# Side chains at the interface of a minibinder and a DUF3800 protein

Let's begin with the surface the binder covered: a mostly helical patch on a DUF3800 domain-containing protein from Enterobacterales, where hydrophobic side chains lay among polar and charged ones. Nothing here was measured in a lab; structures and outcomes alike were computed.

The target: MHIAIDDTYGTAGNGNSVYVTKNRRTHVAVIVDDEFVNPLRKSIIDYLQELNVNLGIKAKEFHFTDIYNRQRDWKCLTTNDSITNMLIFQRFAVFAVKFNIKFVIQTVDDRTIKDHGGKLINLNLPGFDTNKFEDLSLLMLLLKLRMRCKNNPENVILFMDEGRERAKTPFAEEIFSGVVASYNGMYESSDSEPLLQLADFIAFCINRSTHLQVKEPRTTFDNDFLCFMQFIHFLDPDENEMRRAIMTKKAKTIHTDLIHWLDRVDKGMKKP

The starting minibinder, 76 residues long: FEVLRMVFDYFSKPKNRKKMIRIARARKDEVKSPNFDARKFVDDTLKESGYKLDVSKLSDKEVQFILDMIKEFADL

Predicted structure:
Amino acid sequence: MHIAIDDTYGTAGNGNSVYVTKNRRTHVAVIVDDEFVNPLRKSIIDYLQELNVNLGIKAKEFHFTDIYNRQRDWKCLTTNDSITNMLIFQRFAVFAVKFNIKFVIQTVDDRTIKDHGGKLINLNLPGFDTNKFEDLSLLMLLLKLRMRCKNNPENVILFMDEGRERAKTPFAEEIFSGVVASYNGMYESSDSEPLLQLADFIAFCINRSTHLQVKEPRTTFDNDFLCFMQFIHFLDPDENEMRRAIMTKKAKTIHTDLIHWLDRVDKGMKKP
Amino acid sequence: FEVLRMVFDYFSKPKNRKKMIRIARARKDEVKSPNFDARKFVDDTLKESGYKLDVSKLSDKEVQFILDMIKEFADL
């Protein structure tokens, strides 16, 4: 399997959701079966070239914060149809379905620490400071992935978005060595690895929909984005009963609330 | 966006998607025709796939989105 990891963060404002808290850090892993890796990479590269030819977009990679906000290399979207940036989001949702992409998320916030008495992980690993939400969120995600791999050992190739270390620096050997059939993990540049652009897509979608859950008032575009989020299936189908129960309570961000609720249950946190 | 969301949700299900891909691929030569009618192709493909939608009420951009989705799923 190939895994690509990215992160996002948010400052939760005032809101009605018990799941959206201040000072959150989220890490996202996208999991791609080896048979789909090269077709998916090609689809992302070809789509960026299509946008260059048809719309004059000069970007070297998809960057979903800039696409959403029509900024930097994507500012030409302000002169196009008002839905063109949303069509880019929808194309990536099509890729996720077409290539049978799996997602794992891990969020750490102030409530995560409080509910577990300040210790969630009984591991001391070199390079991780469990007092930092960024490091704790990443470490907890890697342990979720390790457990998934332990139950079904495969060859693992893993890409972490560069920033913490430079590209090609080895990553997470101690977590996966002896648990998987083979392991090769490293930091990588998102402009060189399209799988990291898909990870950026998922990370952005989770963070933006979480933010919009607490936003008052919402624009028409905000509501259209939340509607789009309802058809991204980040979670296992076994949660259909819980999904129905949440959807009957509120018409706003039902899919995002389910994602955050399941992430909290996986951490052994109390229900709100 | 609600129409586009509903179409996408219907074809996110494997059974519906596989049927749509088979139907669209049977008509692949039509997509390359200089006389290609995108609205007719989308309308016929959705109807034969079991999805009821009045395509005449869609904007040209909405038809293009559904066409692009069909083409990407079916490798057209």

On the binder's first helix, R5 lay against target C227, Q230 and F231, and F8 against target A93, V94, V97 and F231. From its fourth helix, F65 met target L87 and Q90, while E72 and F73 met target V94 and K98. I'll compare each variant with its parent, meaning the best design up to that point.

## 1. R5Q

As a result of R5Q, predicted affinity increased. The glutamine kept target F231 but exchanged C227 and Q230 for Q90 and F228. Nearby, binder D9 gained target F231 and a hydrogen bond to target H233. A neutral side chain may have suited this partly aromatic site better than a charged one. This variant became the parent.

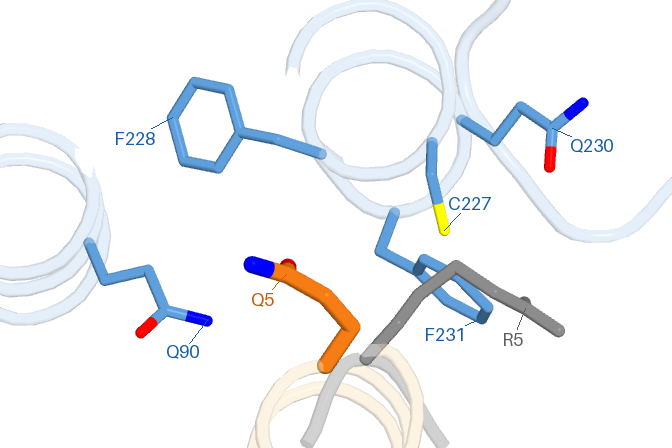
R5Q, with the old side chain in gray, the new one in orange, and target Q90, C227, F228, Q230 and F231 in blue. Only one of the repeated predictions is pictured each time, with dashes for its possible hydrogen bonds; the text follows the consensus of the predictions, so the two can differ.

## 2. Q5V

Next came Q5V, and predicted affinity worsened sharply. Valine touched target C227 and F231 but missed Q90 and F228, and binder D9 lost its hydrogen bond to target H233. Valine branches close to the backbone, which may have been awkward at this helical position. The parent kept its glutamine.

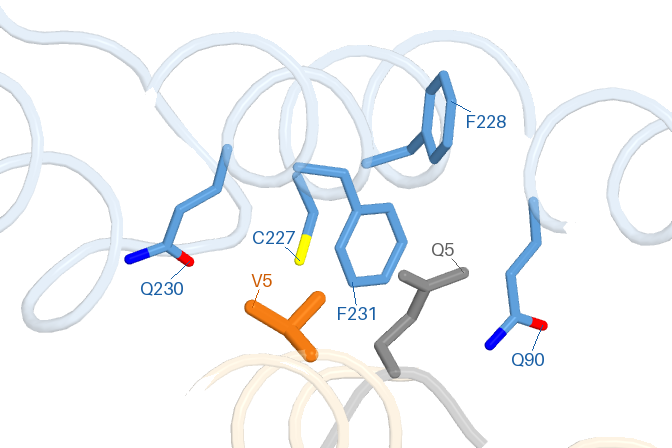
Q5V among target Q90, C227, F228, Q230 and F231.

## 3. E2S and F73W

When introduced into the parent, E2S and F73W greatly impaired modelled binding. Tryptophan retained the phenylalanine's contacts with target V94, V97 and K98, even adding a hydrogen bond to the V94 backbone. Serine gave up a faint contact with target C227, while binder F1 lost target M86 and Q90, and Q5 lost target F228. Those losses may have outweighed the new bond, though we can't blame either substitution alone.

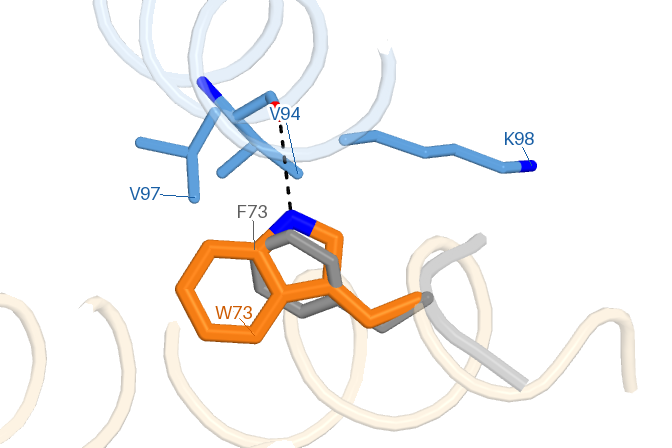
F73W beside target V94, V97 and K98.

## 4. F1Y, F65Y and M69A

The F1Y, F65Y and M69A variant was predicted to bind far worse. The binder shifted, and its N-terminal residue moved from target M86, Q90 and F228 to D224 and C227. On the fourth helix, Y65 added target I83 and M86, but A69 only grazed target V94, where methionine had rested. Binder F8 also lost target A93 and V94, so weaker coverage of that hydrophobic patch was one plausible cause.

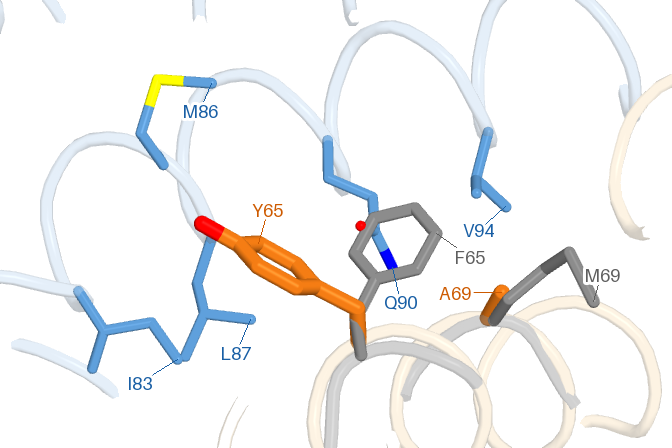
F65Y and M69A with target I83, M86, L87, Q90 and V94, the old binder overlaid on the new pose.

## 5. Q5Y and M6W

With Q5Y and M6W, computed affinity decreased. Tyrosine met target Q230 in place of Q90, F228 and F231, and tryptophan found no stable partner where methionine had brushed F231. The binder moved, with F1 losing target M86 and Q90. Perhaps adjacent bulky rings were too much for this face of the first helix.

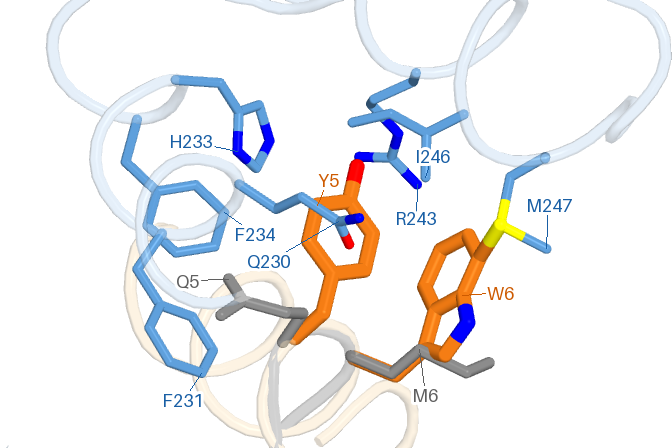
Q5Y and M6W near target Q230, F231, H233 and F234, the old binder overlaid on the new pose.

## 6. Q5G and D68Y

Then came Q5G with D68Y, and predicted affinity was maintained. Glycine surrendered target Q90 and F228 and only skimmed F231. On the fourth helix, tyrosine replaced an aspartate that had sat near the similarly charged target E50, and it reached target L87. A gain there may have offset a loss at position 5, or the glutamine's contacts may have been dispensable. Neither substitution was carried forward.

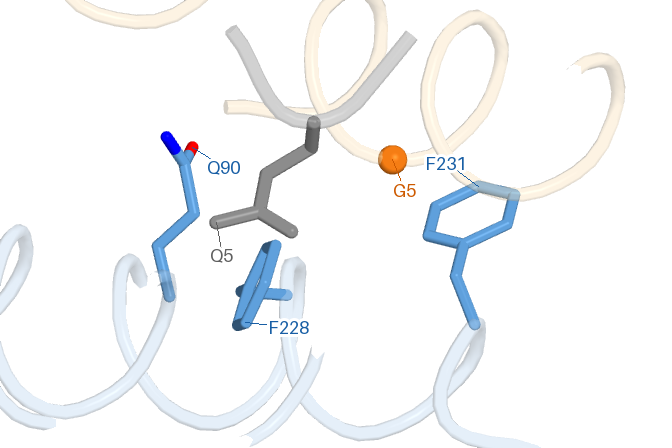
Q5G facing target Q90, F228 and F231.

## 7. F1L, F65G and F73D

Introduced together, F1L, F65G and F73D severely impaired predicted binding. The binder could not be placed reliably, so I have no new contacts to describe. In the parent, these phenylalanines had covered target M86, L87, Q90, V94, V97, K98 and F228. Putting a carboxylate by the valines was plausibly costly, but that change was not isolated.

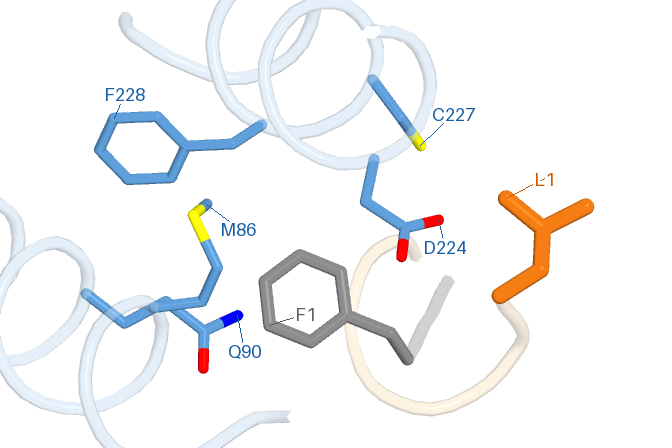
F1L with target M86, Q90, D224, C227 and F228, the variant overlaid on the parent's pose.

## 8. E2R and F65N

The E2R and F65N variant was predicted to bind far better. Arginine, like the glutamate before it, only grazed target C227, while asparagine kept target L87 and released Q90. Now notice the neighbours: binder L4 and F8 gained target Q90, and F1 gained target L87. Removing the ring may have let the first helix settle in, although the charge reversal could also have contributed. Both substitutions passed into the new parent.

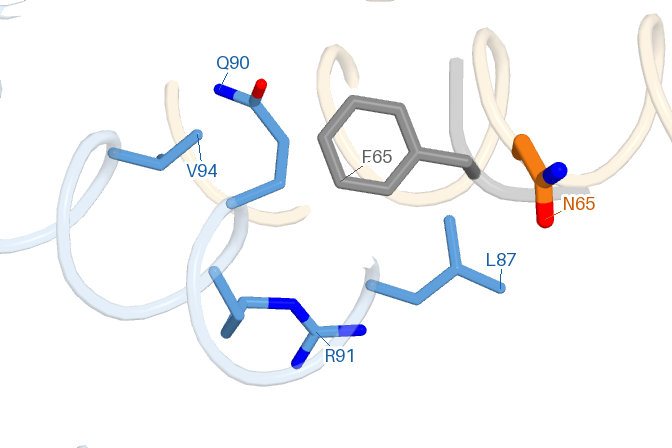
F65N beside target L87, Q90, R91 and V94.

## 9. D9G, R25Q and K61E

After D9G, R25Q and K61E, computed affinity held. Glycine lost the hydrogen bond to target H233 and most of the contact with F231, and E61 lost the lysine's salt bridge to target D81. Position 25, on the second helix, had no lasting contact either way. Those polar links may have mattered little, or binder Q5 may have compensated by gaining target C227 and F228. The parent was unchanged.

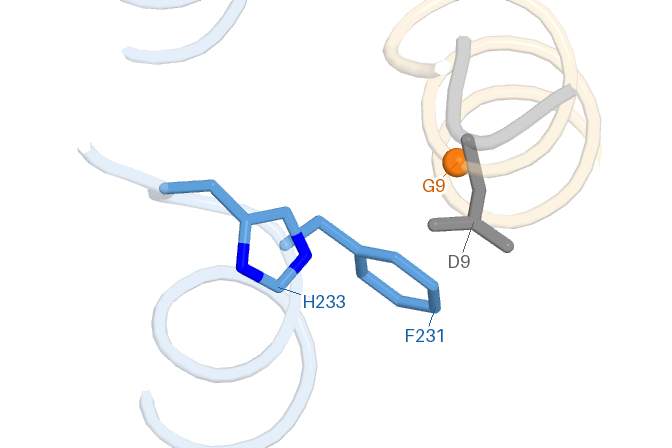
D9G next to target F231 and H233.

## 10. L4F, D9H and N65K

For L4F, D9H and N65K, predicted affinity worsened greatly. Binder F4 still met target Q90, K65 still met target L87, and H9 kept target F231, though without the hydrogen bond to H233. The previous variant had tolerated losing that bond. More telling, perhaps, binder F1 lost target L87 and Q90, and F8 lost Q90 too, suggesting that the larger side chains had crowded their neighbours.

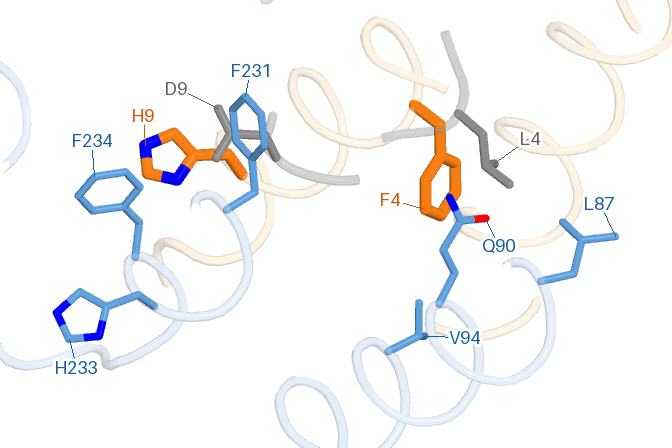
D9H and L4F with target L87, Q90, V94, F231, H233 and F234.

## 11. S12I and F73D

When placed in the parent, S12I and F73D severely impaired modelled binding. No dependable bound arrangement emerged. Serine had only skirted target V97 and H233, whereas F73 had rested on target V94, V97 and K98. Both variants containing F73D had now behaved alike, which cast suspicion on an aspartate at this hydrophobic spot, although it was never tried alone.

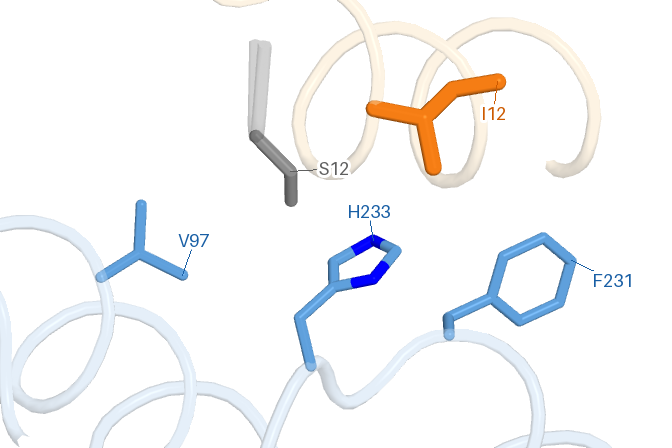
S12I with target V97, F231 and H233, the variant overlaid on the parent's pose.

## 12. F1K, E72I and D75N

The F1K, E72I and D75N variant was expected to bind far worse. Lysine abandoned the phenylalanine's contacts with target I83, M86, L87 and Q90. Isoleucine touched target R91 and V94 but could not replace the glutamate's salt bridges to R91 and K98, and asparagine, in the C-terminal loop, lost another bridge to K98. Hydrophobic contact and charge pairing went together, so either could have explained the drop.

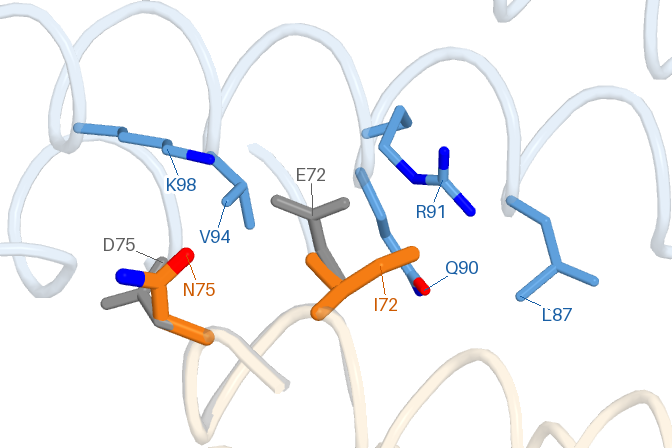
E72I and D75N with target L87, Q90, R91, V94 and K98, the old binder overlaid on the new pose.

## 13. Q5M, D9S and L67F

As a result of Q5M, D9S and L67F, predicted affinity increased. In this parent, glutamine had reached only target F231; methionine reached Q90 and F228 as well. Serine preserved the contact with target F231 and the hydrogen bond to H233, and position 67 stayed off the interface. Binder R2 also settled against target C227 and F231. A flexible, nonpolar chain beside the aromatic rings was an attractive explanation, though not an isolated one. All three substitutions were carried forward.

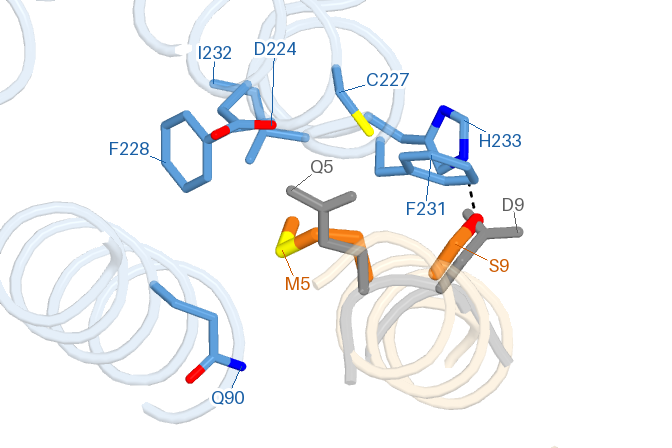
Q5M and D9S among target Q90, C227, F228, F231 and H233.

## 14. R2Q and F8R

With R2Q and F8R in place, computed affinity worsened steeply. Glutamine kept target C227 but lost F231. Arginine at position 8 formed hydrogen bonds to target Q90 and the F231 backbone and retained A93 and V94, yet gave up the ring's contacts with V97 and I232. Those bonds may not have repaid the cost of bringing a charge into a hydrophobic site.

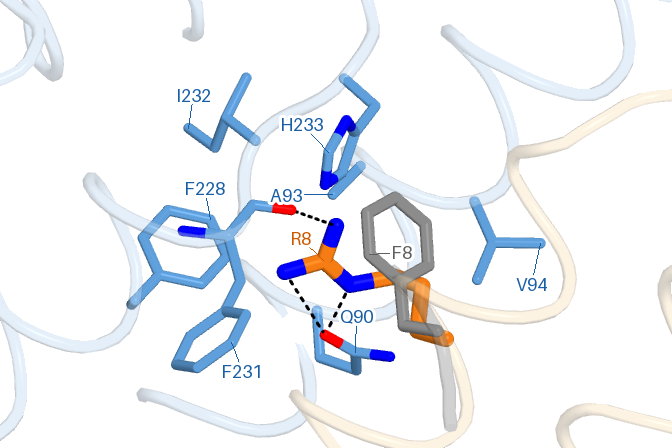
F8R among target Q90, A93, V94, F231 and I232.

## 15. M5W and F8L

Introducing M5W and F8L impaired predicted binding. Tryptophan kept the methionine's partners, added target M86, D224 and C227, and hydrogen-bonded to Q90. Leucine, however, held only target V94, losing A93, V97 and I232, and binder F1 lost target M86 and F228. The tryptophan may have gained ground at F1's expense, while leucine seemed too small for its site.

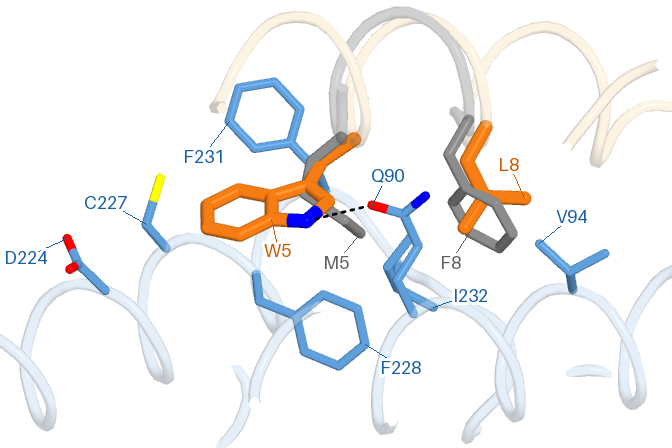
M5W and F8L with target Q90, V94, D224, C227, F228, F231 and I232.

## 16. R2K and M5R

The R2K and M5R variant was predicted to bind worse. Lysine retained neither target C227 nor F231, and arginine at position 5 met target C227 and F228 but lost Q90 and F231. Binder S9 also lost its hydrogen bond to target H233. This fitted the earlier result against arginine at position 5, though R2K may have shared the cost. Neither was kept.

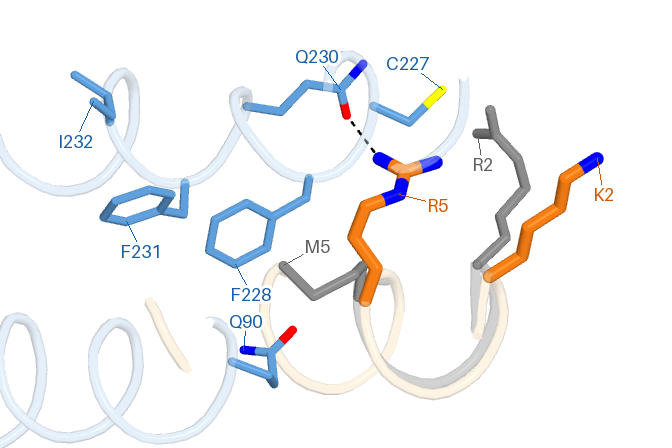
M5R and R2K near target Q90, C227, F228, Q230, F231 and I232.

## The resulting design and its lessons

The best design overall was variant 13, predicted to bind far better than the start. It differed from the starting sequence by E2R, R5M, D9S, F65N and L67F.

Its sequence: FRVLMMVFSYFSKPKNRKKMIRIARARKDEVKSPNFDARKFVDDTLKESGYKLDVSKLSDKEVQNIFDMIKEFADL

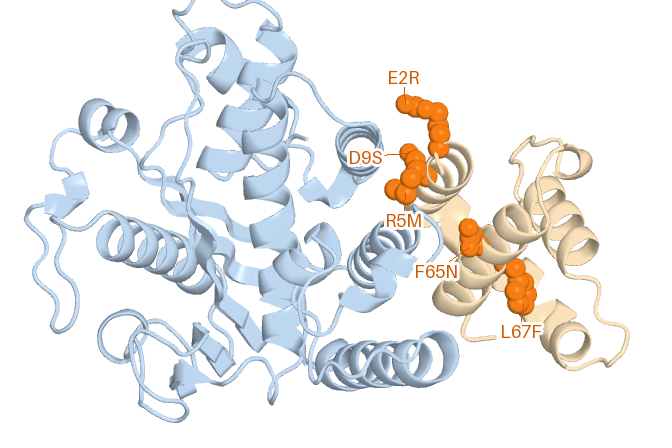
The whole final complex, with the target in pale blue, the binder in pale orange, and side chains that differ from the start as orange spheres.

So what did this target want? The predictions favored phenylalanines at binder positions 1, 8 and 73: F1 on target I83, M86, L87 and F228, and F8 and F73 around target V94 and V97. They favored acidic residues at 72 and 75, both paired with target K98, and E72 with target R91 as well. These positions changed only in combinations, so their individual weights remained uncertain.

At position 5, beside target F228 and F231, the favored side chains were neutral and flexible, with methionine in the best design. Arginine at 2 and a small polar asparagine at 65 were favored as a pair. Serine or aspartate at 9 could hydrogen-bond to target H233, although that link and the salt bridge from binder K61 appeared negotiable.

The predictions argued against valine or arginine at 5 and, less directly, against charges at 1, 8 or 73, a smaller side chain at 8, and extra bulk that disturbed neighbouring contacts. Above all, they favored keeping the hydrophobic patches covered, since several variants that added a hydrogen bond but gave up some of that coverage fared worse.